Side-chain replacements in an antibody Fv against a Roseburia DUF4854 protein

The target was a DUF4854 domain-containing protein from an unclassified Roseburia, possibly a single domain of it. Its site spanned a helical stretch, neighbouring strands and loops, mixing aliphatic and aromatic side chains with polar ones. All structures and outcomes here were computed, with each effect judged from a predicted interface and none measured.

Target sequence: MEILSEKDTLIYKYTFDEQVITDDVDGDKVKASLEKSLAQQDATMQNVANSLTSYIDQDPIKVRVEYVDADGTTLCKKEYTSGN

Starting Fv: VH: QVQLVQSGAEVKKPGSSVKVSCKASGGTFSNFVISWVRQAPGQGLEWMGWIVVRKGKTNYAQKFQGRVIITADESSNTAYMELNSLKSEDTAVYYCAKVRNEYVGDLPLPITGAFDIWGQGTMVTVSS VL: DIVLTQTPLSLPVSLGDQASISCRSSQSNFLLRLILQKHWYLQKPGQSPKLLIYKASNRASGVPDRFSGSGSGTDFTLKISRVEAEDLGVYFCSQSLPLLLTTFGAGTKLELK

In silico complex, binder last:
């Protein structure tokens, strides 16, 4: 897991070590499964975004989670804005 | 170069409160996040909560919610932890610790939650 | 309710031995396993805890290179390649959700046989 910053956004980026989407794998099912797993932590990630305003003078600040396949293809992502 | 020096040992009765101080020297206190951790005799470490000094923002462990108050005074470079409604189970050494900053790009952020500087500890004994 | 399970709880060694201490999180969620930050502390007798390893594998300032950390997901490990007398004490793993909470393992006592 890498932690990156862009402008007003802190990014939690996970790149899989090996391709998750291959010729034998239904890519839409993989993306939906990752999106469902990500959504289970919406409240937690919203709290992370809200807590960042305690350290950074930027308001609002954003937190984004990105899942990326081994070849660099984005599998899914979700963004949380402080104050929600 | 950063140091945290805590107040001395205390003996308290059940039902009372204790307020432990943690004075920082070195660095810039207003930029610190101060965490409080306790250790009962012969036992492990238990996180209690933290404060962002500059903004006064706190977050408490669920176990201590409603009993702990963490504050900071920038004019004296001192953080405080107050624990109310003391019980014999609250007998412990209480530590303050500074949260480590990590660079994300050019920003030093306390995003790892590692405690890189610790105070010497304050023994609080609760007995009738 | 997230629990960190350290194994072993007691690790008797001879000086010069290799030592390995494991920490396992009860966290089952894939995202949380990735974003939770993993650390190791040493508490020598009569002293405050000291940070050894942060972010699973980064040695804190002044920590010798005989200490190494590794791990991903729910499991993370501290290794000591050659135990020295100053390494004796209690080792705590910790897991932090940045800005929100910290949890500690129960500790592993590294002691002479």
């Amino acid at each position: 897991m890498e932690i990156l910053s862009e402008k007003d956004t802190l990014i939690y980026k996970y790149t899989f070590d090996e391709q998750v989407i291959t010729d034998d794998v239904d890519g839409d099912k993989v993306k939906a499964s990752l999106e469902k797993s990500l959504a289970q932590q919406d409240a937690t990630m919203q709290n992370v975004a809200n807590s960042l305003t305690s350290y950074i003078d930027q308001d609002p600040i954003k937190v984004r989670v990105e899942y990326v396949d081994a070849d660099g293809t984005t599998l899914c992502k979700k963004e949380y804005t402080s104050g929600n | 170069q950063v140091q945290l020096v805590q107040s001395g040992a205390e003996v308290k009765k059940p039902g009372s409160s204790v307020k432990v101080s943690c004075k920082a020297s070195g660095g810039t206190f207003s930029n610190f996040v101060i965490s409080w951790v306790r250790q009962a005799p012969g036992q492990g470490l238990e996180w209690m909560g933290w404060i962002v000094v500059r903004k006064g923002k706190t977050n408490y462990a669920q176990k201590f919610q409603g009993r702990v108050i963490i504050t900071a005074d920038e004019s004296s470079n001192t953080a405080y932890m107050e624990l109310n409604s003391l019980k014999s189970e609250d007998t412990a050494v209480y530590y303050c610790a500074k949260v480590r900053n990590e660079y994300v790009g050019d920003l030093p952020l306390p995003i790892t939650g590692a405690f890189d500087i610790w105070g010497q500890g304050t023994m609080v004994t609760v007995s009738s | 309710d997230i629990v960190l399970t350290q194994t072993p709880l007691s690790l008797p060694v001879s000086l010069g031995d290799q030592a390995s201490i494991s920490c396992r999180s009860s966290q089952s969620n894939f995202l949380l396993r990735l974003i939770l930050q993993k650390h190791w502390y040493l508490q020598k007798p009569g002293q405050s805890p000291k940070l050894l390893i942060y972010k699973a594998s980064n040695r804190a300032s002044g920590v010798p290179d005989r200490f190494s950390g590794s791990g991903s997901g729910t499991d993370f490990t501290l290794k000591i390649s050659r135990v020295e007398a100053e390494d004796l004490g209690v080792y705590f793993c910790s897991q932090s959700l940045p800005l929100l909470l910290t949890t500690f393992g129960a500790g592993t006592k590294l002691e002479l046989k």

Numbering ran sequentially along each chain, without an antibody numbering scheme.

The first step, light-chain L31R in CDR-L1, was predicted to engage the target far less strongly than the starting design. The leucine had rested against target Q41, M45 and V65, whereas the variant could not be placed reliably. A long, charged side chain probably did not suit this largely nonpolar spot. Leucine stayed.

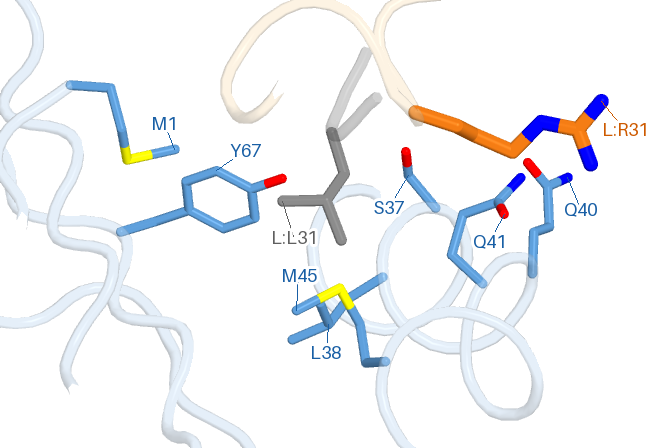
Light-chain L31R laid onto the earlier pose near target Q41, M45 and Y67, with the old side chain gray, the new one orange and target residues blue. Only one of the repeated predictions is pictured each time, with dashes for its possible hydrogen bonds; the description keeps to bonds found in a majority of the models.

With heavy-chain L107R in CDR-H3, the binder was expected to bind more avidly than the starting design. The leucine had made no consistent contact, the arginine only grazed target I56, and heavy-chain V104 lost its backbone hydrogen bond to target S5. These contacts did not explain the gain. The variant became the best design so far.

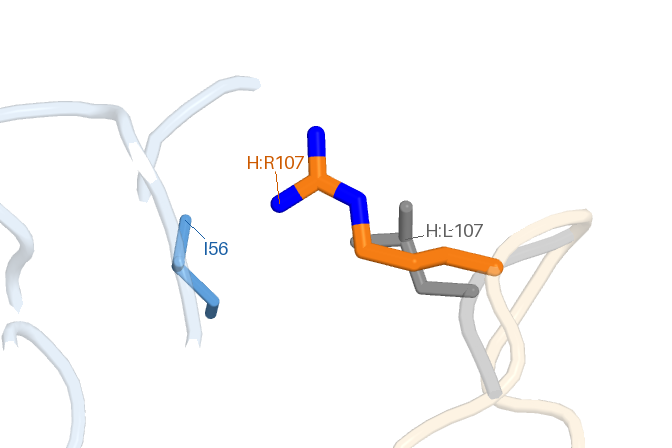
Heavy-chain L107R beside target I56.

Heavy-chain V52A in CDR-H2 performed on par with the best design so far in the prediction. Valine had touched target S54 and Y55, while alanine reached only Y55. Heavy-chain R54 and L109 lost contact with that tyrosine, but heavy-chain W50 and light-chain L99 gained it, perhaps compensating. Valine was retained.

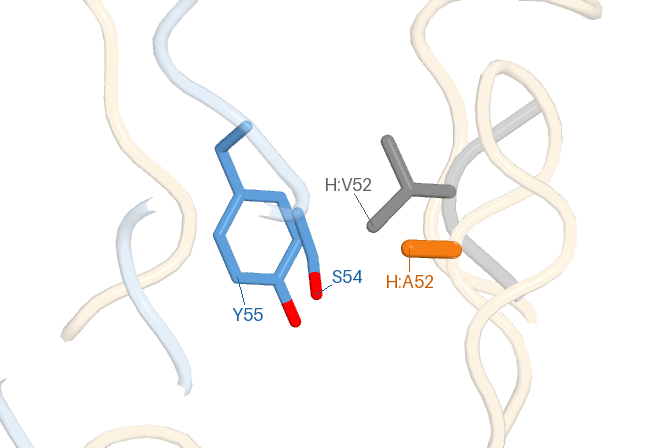
Heavy-chain V52A with target S54 and Y55.

The heavy-chain R107N variant was modelled as engaging the target less strongly than the best design so far. Asparagine sat more fully against target I56 than arginine had, but heavy-chain K55 lost its hydrogen bond to that residue's backbone. Since arginine outperformed both leucine and asparagine, its reach or charge may have mattered more than touching I56. It was kept.

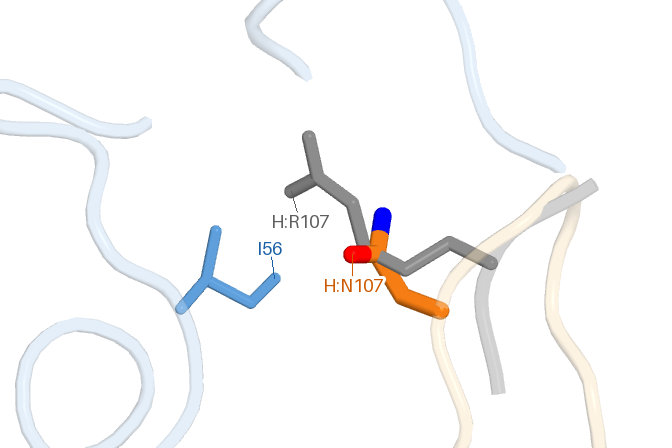
Heavy-chain R107N next to target I56.

The binder with light-chain L100R in CDR-L3 was expected to bind about as avidly as the best design so far. Arginine preserved the leucine's contacts with target N47 and V48 and turned packing against S51 into a hydrogen bond. This partly polar stretch of helix seemed to accept either side chain, and the replacement was not adopted.

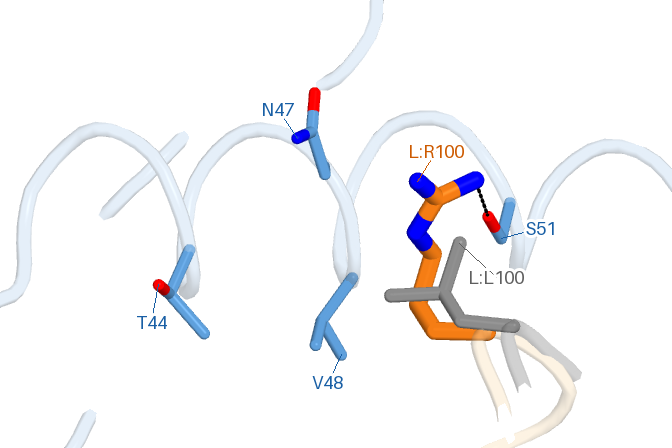
Heavy on the helical side, light-chain L100R is shown with target T44, N47, V48 and S51.

Heavy-chain N101D in CDR-H3 left predicted performance about level with the best design so far. Asparagine had only brushed target Y55, and aspartate formed a hydrogen bond to it. The cost of taking a carboxylate out of water may have offset that bond. Asparagine remained.

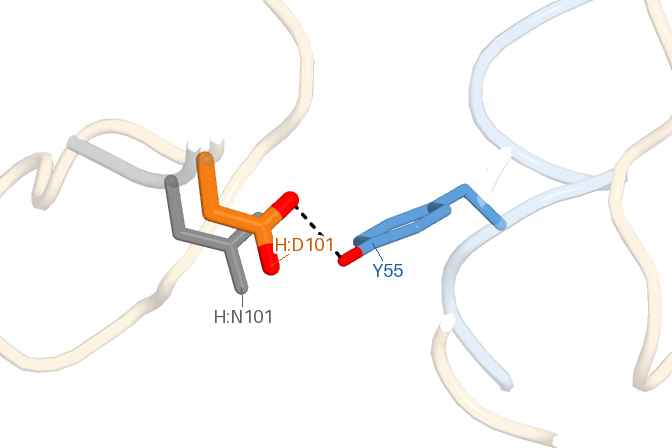
Heavy-chain N101D with target Y55.

The heavy-chain L109D variant, also in CDR-H3, engaged the target less strongly in the model than the best design so far. Leucine had lain against target Y55 and I56, while aspartate left both and just skimmed I3. New contacts elsewhere, including a hydrogen bond from heavy-chain R107 to the backbone of target E6, apparently could not make up for the lost hydrophobic packing. Leucine stayed.

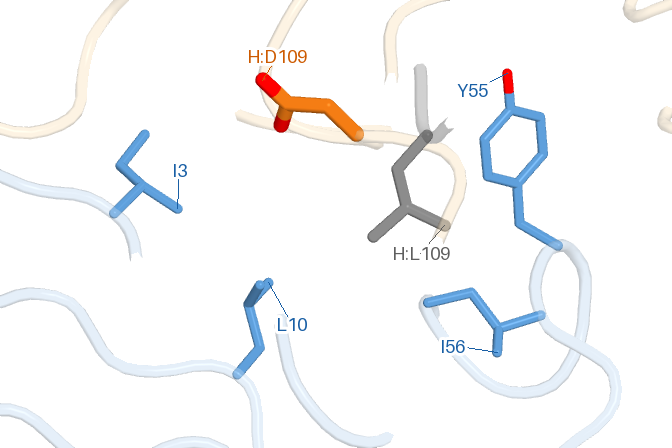
Heavy-chain L109D among target I3, L10, Y55 and I56.

With light-chain L32M in CDR-L1, predicted avidity matched that of the best design so far. Methionine met target Q41 and T44 just as leucine had, as might be expected of a similarly sized nonpolar side chain. It was not carried forward.

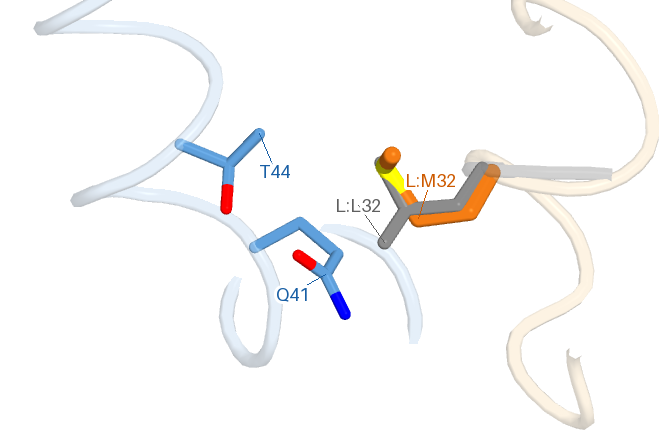
Light-chain L32M with target Q41 and T44.

Light-chain L34T in CDR-L1 was predicted to perform better than the best design so far. Leucine had contacted target M1 and Y14. Threonine gave up M1, kept Y14, and both touched and hydrogen-bonded to Y67. Light-chain F30 meanwhile traded target Y14 for target L34, and heavy-chain K55 lost its bond to the target I56 backbone. A small hydroxyl-bearing side chain plausibly suited these tyrosines, which offer both rings and polar groups. This variant became the best design so far.

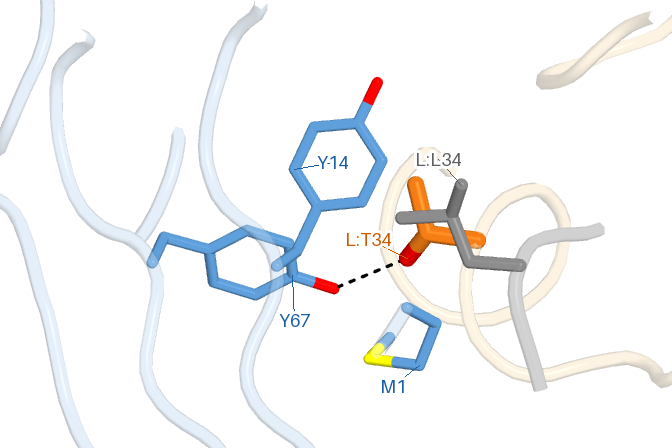
Light-chain L34T with target M1, Y14 and Y67.

The heavy-chain N59D variant in CDR-H2 was computed to engage the target about as strongly as the best design so far. Asparagine had been marginally in touch with target S51, and aspartate had no lasting partner, so there was probably little to lose. Asparagine was retained.

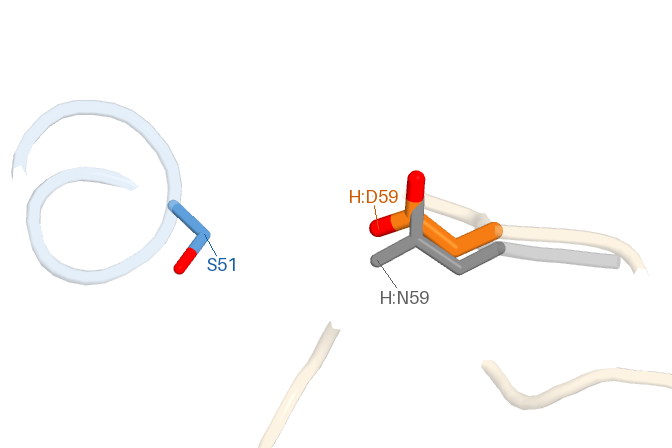
Heavy-chain N59D near target S51.

The binder with heavy-chain V52W was expected to bind far less avidly than the best design so far. Tryptophan still met target S54 and Y55, as valine had. However, heavy-chain R54 lost its salt bridge to target D57, and heavy-chain K55 lost its hydrogen bond to the target T53 backbone. Given that alanine had been tolerated, the bulky ring probably pushed these neighbours out of position. Valine stayed.

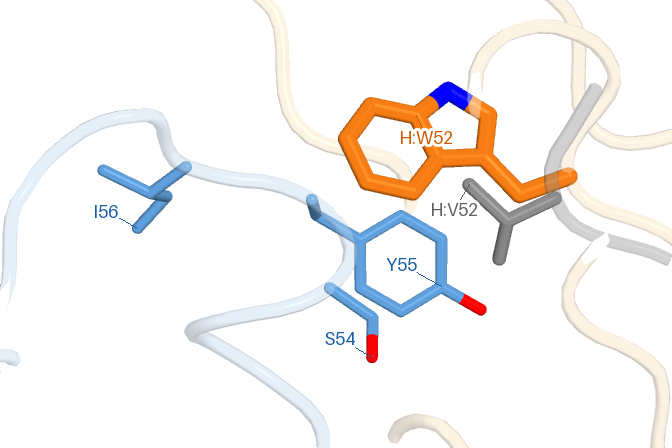
Heavy-chain V52W with target S54, Y55 and I56.

Light-chain P98D in CDR-L3 outperformed the best design so far in the prediction. Proline had leaned on target Y12, whereas aspartate hydrogen-bonded to target S51 and Y55 and lay against the tyrosine. Heavy-chain I111 took up the Y12 contact and heavy-chain K55 regained its bond to the target I56 backbone, though some packing was lost elsewhere. The paired hydroxyls likely suited a carboxylate, and removing proline may also have freed the loop. The variant became the best design so far.

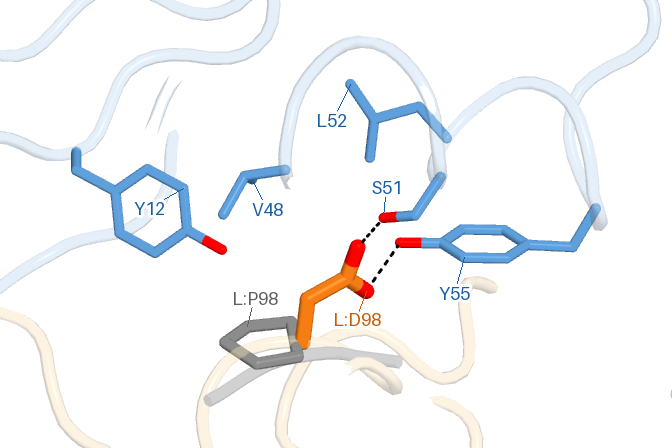
Light-chain P98D with target Y12, S51 and Y55.

Heavy-chain V52A, applied to this newer background, was modelled as engaging the target about as strongly as the best design so far. This time alanine kept target S54 and let go of Y55, while heavy-chain W50 also reached S54. A smaller side chain again seemed acceptable but offered no advantage, and valine was kept.

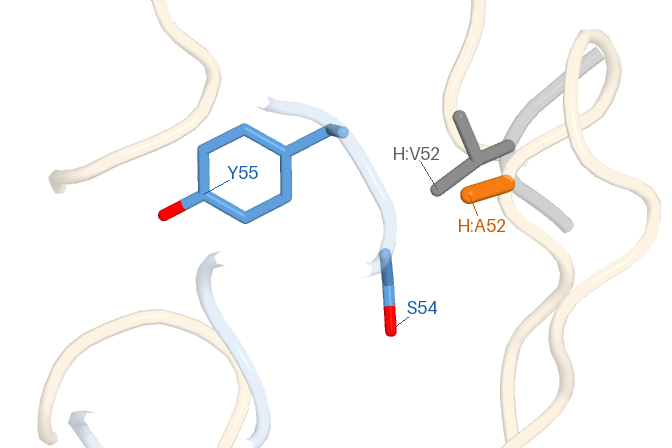
Heavy-chain V52A beside target S54 and Y55.

With light-chain I35R in CDR-L1, the binder was expected to bind far less avidly than the best design so far. Isoleucine had nestled against target M1, Y12 and M45, but arginine found no stable contact. Light-chain N29 also lost its hydrogen bonds to target Q40 and the S37 backbone. The hydrophobic patch probably could not accommodate the charge and length, unsettling the loop. Isoleucine remained.

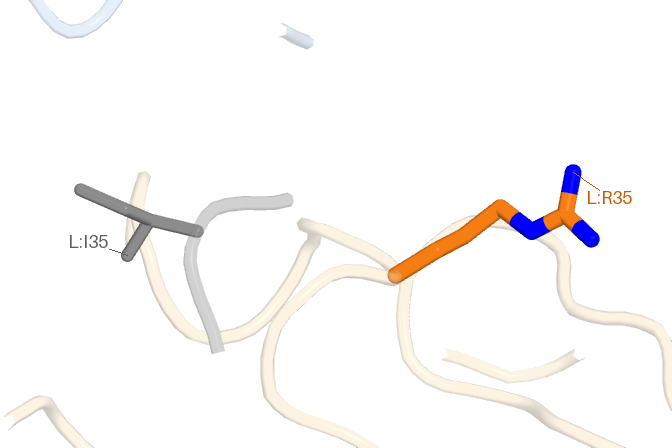
Light-chain I35R, with the old binder laid onto the new pose and no target residue close enough to be drawn.

Light-chain F30L in CDR-L1 was predicted to perform on par with the best design so far. Phenylalanine had contacted target F16, L34 and Y67, and leucine held only Y67, suggesting that the ring's extra reach added little. Phenylalanine stayed.

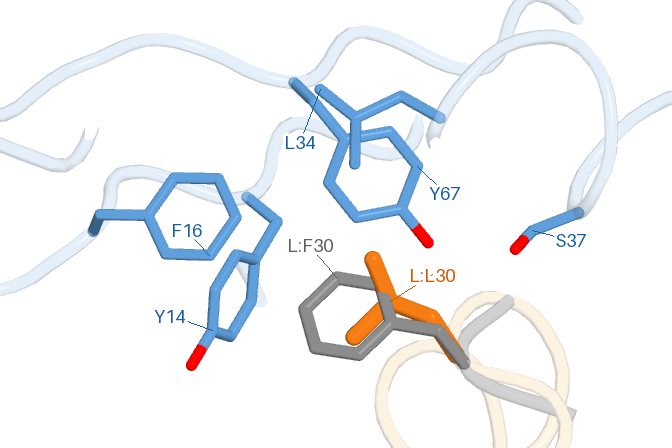
Light-chain F30L with target F16, L34 and Y67.

The best design overall carried heavy-chain L107R with light-chain L34T and P98D. It ranked far above the start in the predictions, with a confidently modelled interface in which heavy-chain R107 now hydrogen-bonded to target Q58 and the K7 backbone.

Final Fv: VH: QVQLVQSGAEVKKPGSSVKVSCKASGGTFSNFVISWVRQAPGQGLEWMGWIVVRKGKTNYAQKFQGRVIITADESSNTAYMELNSLKSEDTAVYYCAKVRNEYVGDRPLPITGAFDIWGQGTMVTVSS VL: DIVLTQTPLSLPVSLGDQASISCRSSQSNFLLRTILQKHWYLQKPGQSPKLLIYKASNRASGVPDRFSGSGSGTDFTLKISRVEAEDLGVYFCSQSLDLLLTTFGAGTKLELK

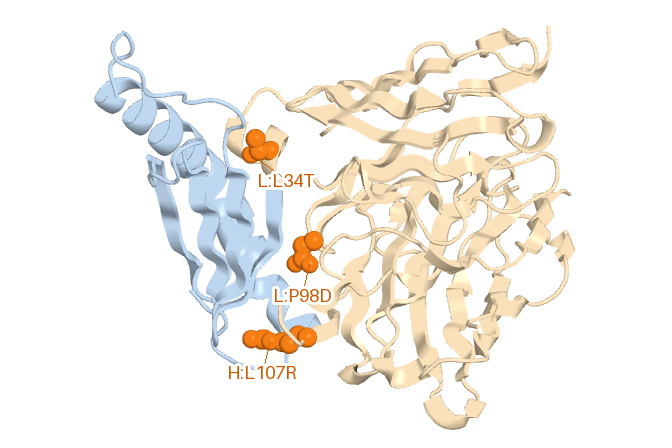
The whole final complex, with the target pale blue, the binder pale orange and side chains that differ from the start as orange spheres.

Taken together, the predictions favored nonpolar side chains at light-chain L31 and I35, around target M45, and at heavy-chain L109, against target Y55 and I56. They favored polar partners nearby: threonine at light-chain 34 for target Y67, aspartate at light-chain 98 for target S51 and Y55, and arginine at heavy-chain 107 beside the target's loops. Heavy-chain 52 was best kept small, apparently leaving heavy-chain R54 and K55 free to bond with target D57 and the adjacent backbone. Light-chain 30, 32 and 100 and heavy-chain 59 and 101 tolerated the replacements tried, and a new hydrogen bond did not always help. The changes to avoid were charge at the nonpolar anchors, bulk at heavy-chain 52 and shortening heavy-chain R107 to asparagine.